# Mutations in a nanobody designed against a Sphingomonas NIL domain-containing protein

The target is a NIL domain-containing protein from Sphingomonas.

Target sequence, possibly a single domain: MTVRFHVAGVASPDLPLRVLNLLAVRSIAVDEARVERDGDTYRIGVAVSGLEEGVAELLLAKMGALVLVESASLG

Starting nanobody, numbered sequentially rather than by an antibody scheme: QLQLVESGGGLVQAGGSMRLSCAASGFTFIAAMGWHRQAPGKQRELVAKIVEGEIYLDDSVKGRFTISRDNTKNTVYLQMNSLKVEDTAVYYCAAGELSRRGYQQYWGQGTQVTVSS

This is the structural model for those sequences.
């Protein structure tokens, strides 16, 4: 089952890297990643598959803990 | 209904101190609280944020500003010391709500801080 995360936050070079690192440190393979700049905002989309129950919610909480993130949701 | 109620702004002389507070109500779970500011003709910038005990302070305010949060009252404070004219701005409270569907930041209406020389 493919899960899509949508993250928006301050358009800093660090933000996409910190988002992807949340997946990398858990050895979660990324099926697709997109980064789009909208003025001073980065919009980041990440698609992954094979998440165990509750892991998507954990990742959302970790994304919200990133200082530069203003929103994070599942698509 | 979700509300962020800001207080403490106003006029202060350079070198002075001011404390802002912001009380949140109607939120299910607030994962983060913080302060942004917007000076005339400039973009809004993050000043300070507290997330699960982690504190961020912008370099321009380190050593002068302190952020703290009272989780029992869902209230965030910004203590501003050694104020400079360049700190003049509208200061916005922000609260990040976390649910099973996601994380979303909400904004207060802002409070004016004016630092005169």
């Amino acid at each position: 089952m493919t899960v899509r995360f949508h993250v928006a936050g301050v358009a800093s070079p660090d933000l996409p890297l910190r988002v992807l690192n949340l997946l990398a440190v858990r050895s979660i393979a990324v099926d697709e990643a997109r980064v789009e700049r909208d003025g001073d905002t980065y919009r980041i989309g990440v698609a992954v598959s094979g998440l165990e129950e509750g892991v998507a919610e954990l990742l959302l909480a970790k994304m919200g803990a990133l200082v530069l993130v203003e929103s994070a949701s599942l698509g | 209904q979700l509300q962020l109620v800001e207080s403490g702004g106003g006029l202060v002389q350079a070198g002075g101190s001011m404390r802002l507070s912001c009380a949140a109500s109607g939120f299910t779970f607030i994962a983060a609280m913080g302060w942004h500011r917007q000076a005339p003709g400039k973009q809004r910038e993050l000043v300070a944020k507290i997330v699960e005990g982690e504190i961020y302070l912008d370099d321009s305010v380190k050593g002068r500003f302190t952020i703290s949060r009272d989780n029992t009252k869902n209230t965030v404070y910004l203590q501003m010391n050694s104020l400079k004219v360049e700190d003049t701005a509208v200061y916005y409270c922000a609260a990040g709500e976390l649910s099973r569907r996601g994380y979303q930041q909400y904004w207060g209406q802002g409070t004016q801080v004016t630092v005169s020389s």

All structures and binding effects described here are predicted by computation, and none has been measured.

## Trial 1: Q104D

Q104D places an acid in the binder's CDR3, where glutamine only grazes target E70 and S71. Predicted binding is reduced, and the starting design is kept. The variant has no reliable bound model, though repulsion from target E70 is a possible cause.

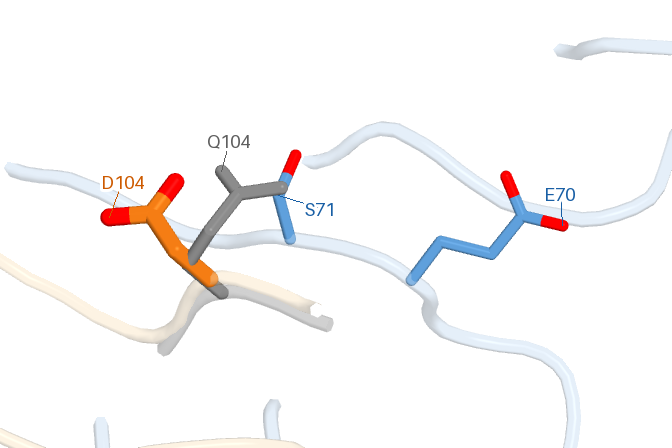
Q104D beside target E70 and S71, with the old side chain in gray, the new one in orange and target residues in blue. Each close-up shows one of several predicted models, with close polar atoms joined by dashes; the description keeps to bonds found in a majority of the models.

## Trial 2: R100Y

R100Y replaces a CDR3 arginine that rests against target E57. The variant ranks far lower than the starting design and is dropped. Its contacts are uncertain, but a flexible, positive side chain probably suits this acidic spot on the target helix better than a neutral ring.

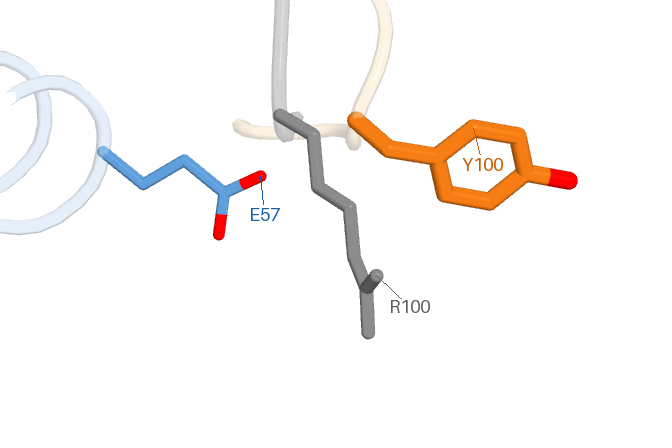
R100Y near target E57, with the variant laid onto the earlier design's pose.

## Trial 3: Y103D

Y103 in CDR3 lies against target G64, V69, E70 and S71, and its backbone hydrogen-bonds to that of target A72. With Y103D, predicted affinity is much lower, so tyrosine stays. No dependable pose emerges. Aspartate likely fills too little of the space while bringing negative charge near target E70.

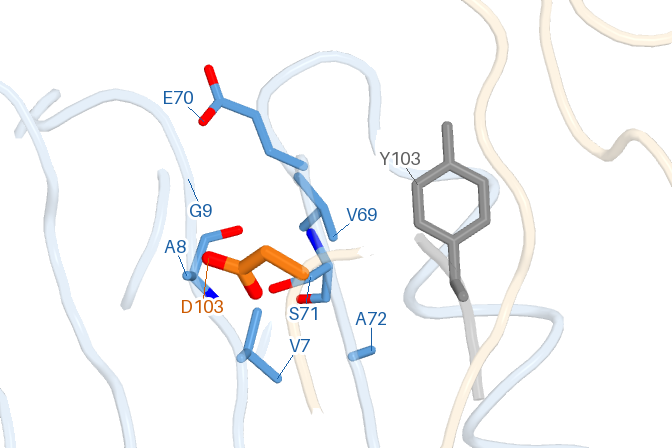
Y103D overlaid on the earlier design's pose, with target residues including V69, E70, S71 and A72.

## Trial 4: Q105A

Q105A shortens a CDR3 glutamine that both contacts target E70 and shares a backbone hydrogen bond with it. The variant is expected to be a much weaker binder and is discarded. Its placement is unresolved. Since alanine can still make backbone hydrogen bonds, the loss may reflect missing side-chain packing or poorer support for an extended strand.

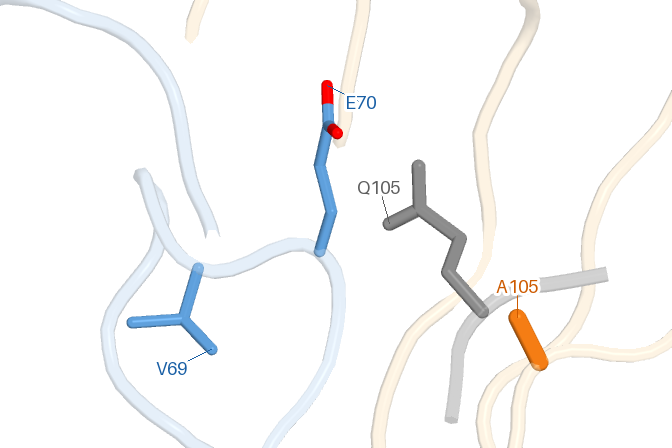
Q105A next to target V69 and E70.

## Trial 5: Y103F

Y103F removes only the hydroxyl from the binder tyrosine that meets target G64 and V69 through A72. The design ranks lower and is set aside, although the penalty is smaller than with aspartate. Without a trustworthy pose the hydroxyl's role is unexplained, but the comparison suggests that both ring and hydroxyl contribute.

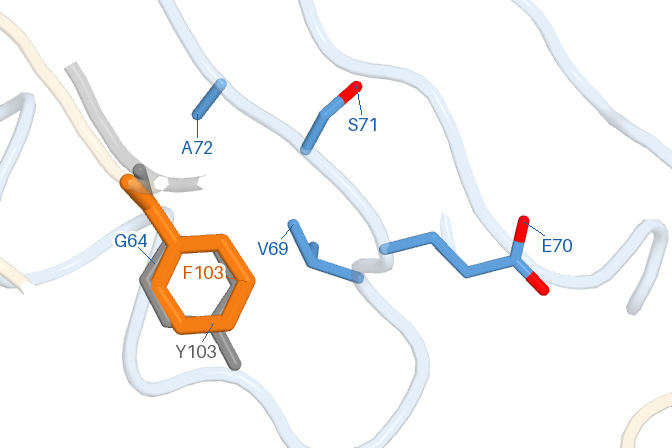
Y103F among target G64, V69, E70, S71 and A72.

## Trial 6: V51L

V51L lengthens a CDR2 side chain that touches A65 in the target helix. Predicted binding is improved, making this the best design so far. Leucine contacts the same alanine and gains no new partner. Its longer reach may simply cover this small nonpolar residue more closely.

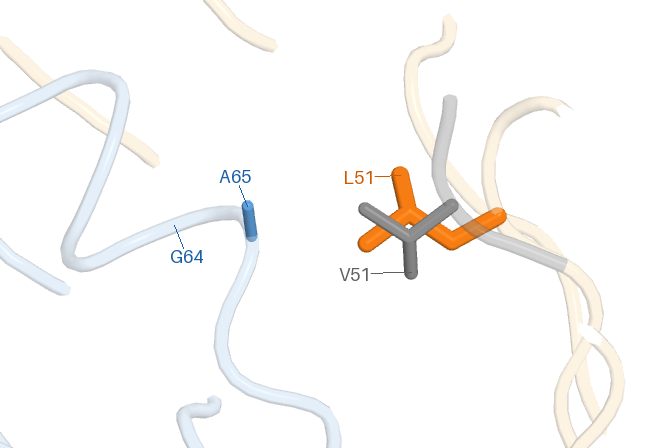
V51L facing target G64 and A65.

## Trial 7: K49V, R101S and Y103F

This trial combines K49V in CDR2 with R101S and Y103F in CDR3. K49 leans on target V67 and hydrogen-bonds to the backbone of V67 and V69. R101 skims target L60 and A72 through L74, while Y103 meets target G64, V69, E70 and A72.

Predicted affinity is far lower than for the V51L design, which is retained. The variant cannot be placed reliably. Y103F is already unfavorable alone, and losing the lysine's hydrogen bonds may add to the cost.

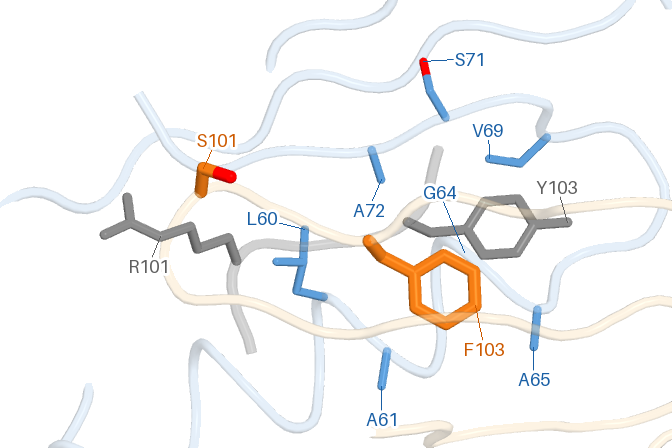
Y103F and R101S, with target residues including L60, G64, V69 and A72.

## Trial 8: L51I, I55T and Q105L

L51I alters the binder's contact with target A65, I55T changes a CDR2 residue with no persistent target partner, and Q105L puts a nonpolar side chain beside target E70. The combination ranks lower and is not kept.

I51 touches target V67 as well as A65, T55 still lacks a steady contact, and L105 preserves the packing and backbone bond with target E70. Elsewhere, binder R100 loses its contact with target E57. That loss may contribute, but it cannot be assigned to one mutation.

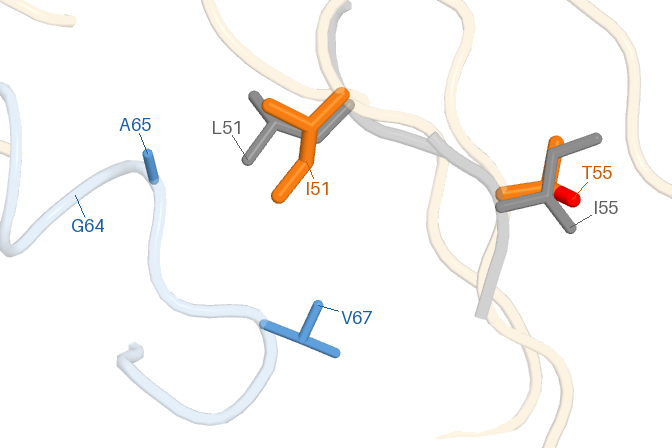
L51I and I55T, shown with target G64, A65 and V67.

## Trial 9: Y103W

Y103W enlarges the binder ring that sits against target G64, V69 and E70. Predicted binding is sharply reduced, and tyrosine is retained. No convincing bound arrangement is found. The broader indole may fit poorly, and together with Y103F this suggests that an aromatic ring alone is insufficient.

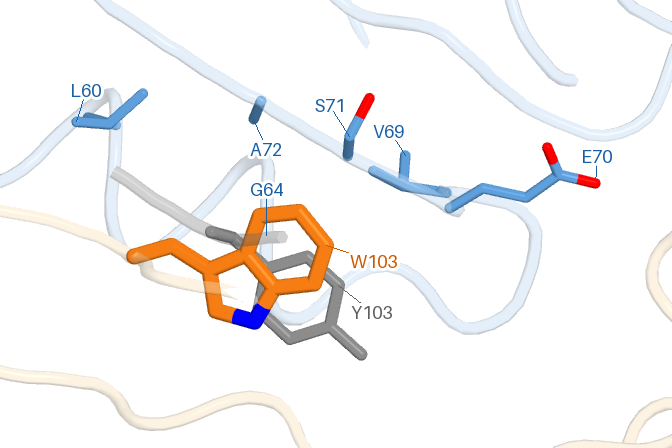
Y103W with target L60, G64 and V69 through A72.

## Trial 10: L51F, L98W and Q104R

L51F and L98W put aromatic rings in place of binder leucines touching target A65 and A61, respectively. Q104R adds positive charge where glutamine brushes target E70 and S71. The result is expected to be a far weaker binder and is dropped. Its pose is uncertain. Crowding against the helix is plausible, although the arginine's effect cannot be separated out.

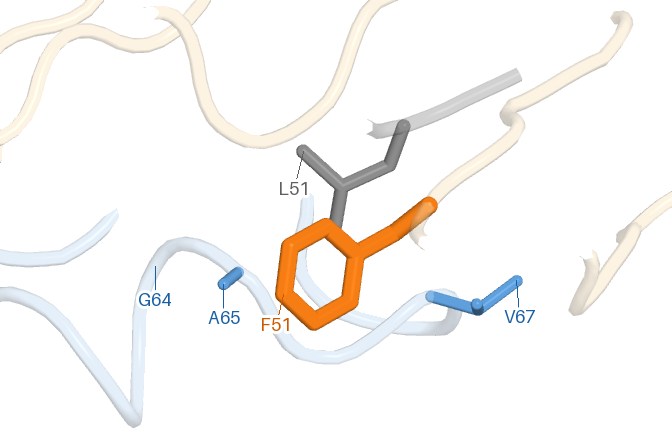
L51F near target G64, A65 and V67.

## Trial 11: L98F, Y103N and Q105H

Three CDR3 mutations come together: L98F at the contact with target A61, Y103N at the patch around target G64 and V69, and Q105H beside target E70. The variant ranks much lower, leaving V51L as the only mutation carried forward. The new contacts cannot be established. Given the single substitutions of Y103, losing that tyrosine probably accounts for part of the decline.

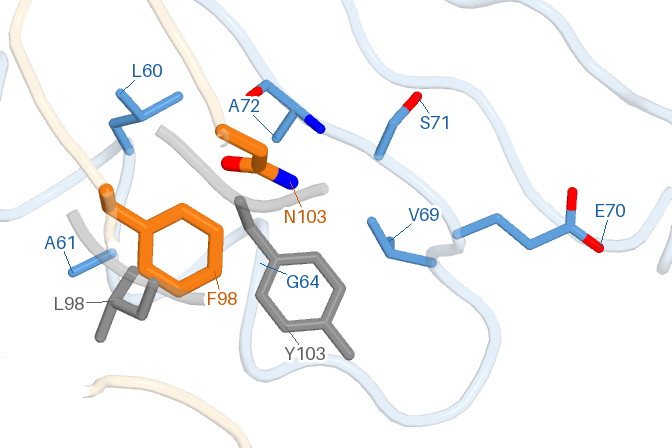
Y103N and L98F, with target residues including A61, G64, V69 and E70.

## Trial 12: Q105E

Q105E turns the binder glutamine paired with target E70 into an acid of similar size. Predicted affinity is higher, and the mutation joins V51L in the best design so far.

E105 keeps the backbone hydrogen bond and the packing, while placing its negative charge close to that of target E70. Like charges normally repel, so these contacts do not explain the gain.

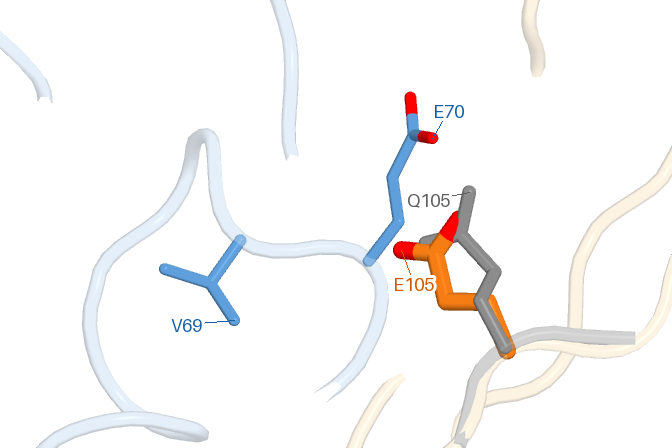
Q105E alongside target V69 and E70.

## Trial 13: A31L, L51V and G102L

A31L enlarges a CDR1 residue that has no lasting target contact. L51V restores the original valine against target A65, and G102L adds a side chain where CDR3 passes lightly over target L60 and A72. This variant is expected to be a stronger binder and becomes the best design so far.

L31 now covers target G64 and A65, V51 keeps the A65 contact, and L102 only skirts target L60, A72 and S73. Binder R101 gains packing and a backbone hydrogen bond with target L74, and binder Y103 regains contact with target S71. Wider coverage of the helix and longer pairing with the target strand could both help, but no mutation can be credited individually.

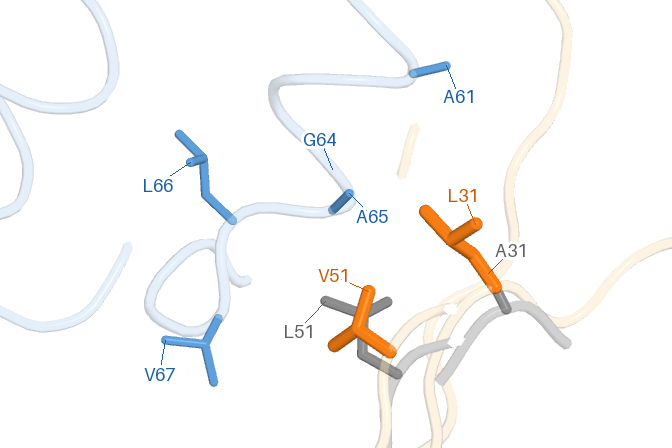
L51V and A31L with target A61 and G64 through V67.

## Trial 14: L102I

L102I moves the branch point of a binder side chain in marginal contact with target L60, A72 and S73. Predicted binding is essentially unchanged, so leucine stays. Isoleucine makes the same faint contacts, which suggests that the target hardly distinguishes the two shapes.

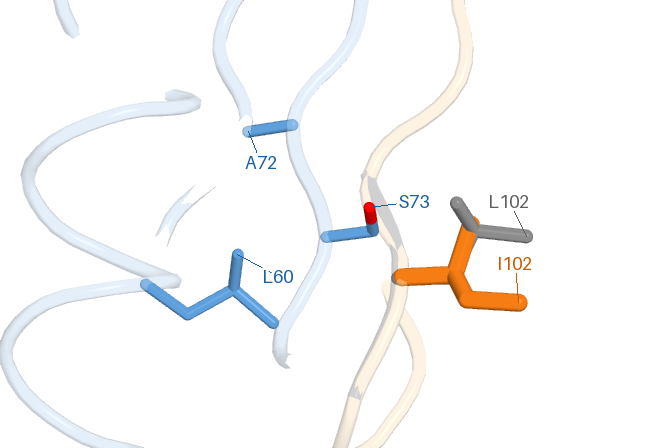
L102I near target L60, A72 and S73.

## Trial 15: V51I, S99T and E105L

V51I enlarges the binder residue against target A65, S99T adds a methyl group where CDR3 grazes target L60, and E105L removes the charge beside target E70. The variant ranks about level with the best design so far and is not adopted.

I51 reaches target V67 in addition to A65, T99 remains peripheral, and binder L98 gains contact with target L60. L105 holds the packing and backbone bond with target E70 without the like-charge pairing. These apparent gains bring no net benefit, and the contacts do not show why.

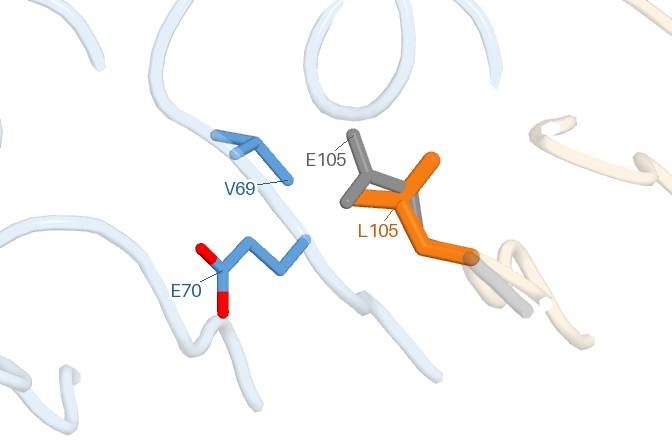
E105L beside target V69 and E70.

## Trial 16: K49M

K49M replaces the CDR2 lysine that touches target V67 and donates hydrogen bonds to the backbone of V67 and V69. Predicted affinity is lower, and lysine is kept.

Methionine still contacts target V67, now joined by binder L46, but the hydrogen bonds are gone. The backbone carbonyls of this target loop appear to favor a charged donor, for which nonpolar contact does not compensate.

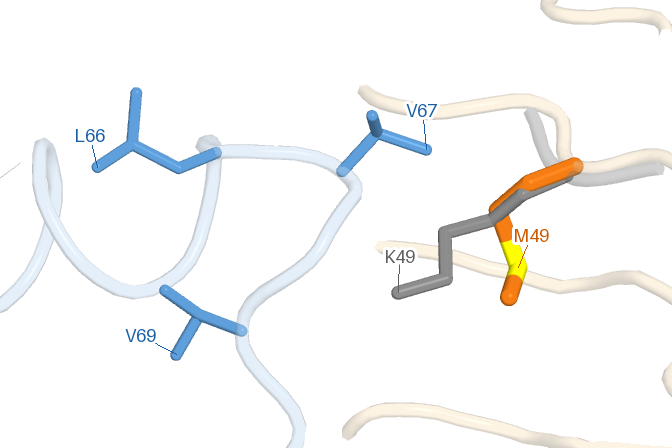
K49M with target L66, V67 and V69.

## Trial 17: V51E, L98W and R101D

V51E brings an acid to the contact with target A65, and L98W adds bulk against target A61. R101D reverses the charge of the binder residue paired with target L74. Predicted binding is greatly reduced, and the mutations are discarded. There is no reliable model of the complex. A partly buried charge, crowding at the helix or disturbed strand pairing could each contribute.

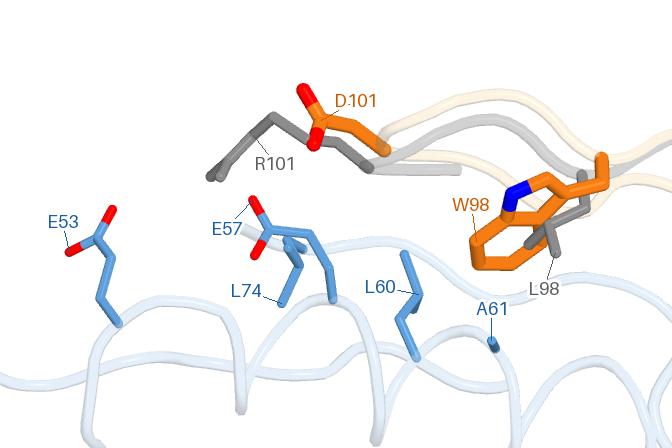
R101D and L98W with target E53, E57, L60, A61 and L74.

## Final design: A31L, G102L and Q105E

The best design overall comes from trial 13: QLQLVESGGGLVQAGGSMRLSCAASGFTFILAMGWHRQAPGKQRELVAKIVEGEIYLDDSVKGRFTISRDNTKNTVYLQMNSLKVEDTAVYYCAAGELSRRLYQEYWGQGTQVTVSS

It ranks far higher than the starting nanobody, and its interface is predicted with confidence. Binder position 51 ends as the original valine.

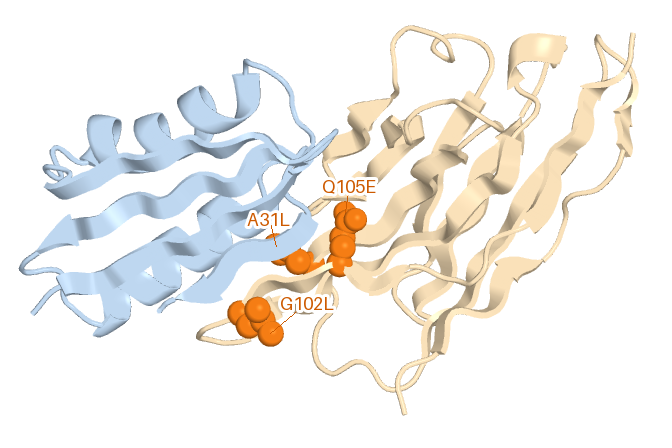
The final complex, with the target in pale blue, the binder in pale orange and side chains that differ from the start as orange spheres.

## What the predictions favor for this target

The predictions favor a CDR3 that runs along the target strand, with the backbones of binder R101, Y103 and E105 bonded to target L74, A72 and E70, respectively. Tyrosine is the clear preference at 103, where aspartate, phenylalanine and tryptophan each rank lower. Position 105 seems to need a side chain longer than alanine: glutamate ranks above glutamine despite the neighboring acid, and leucine is tolerated in one of two combinations. Position 102 accepts leucine or isoleucine.

Against target A61, G64 and A65, the favored binder residues are aliphatic: leucine at 31 and 98, and leucine or valine at 51, with leucine ahead when compared alone. Positive side chains are preferred at binder 49, where lysine bonds to the target loop backbone, and at 100, where arginine meets target E57.

Other contacts in the final model are untested by mutation. Binder Y56 rests on target V67, and framework Q43 on target D40. Framework R44 forms salt bridges with target D40 and E70 and a hydrogen bond with T41.

The predictions argue against replacing binder Y103, removing the positive groups at 49 or 100, shortening 105 to alanine, or placing aspartate at 104. Aromatic residues at 51 or 98 and acids at 51 or 101 also look unfavorable, although that evidence comes only from combined mutations.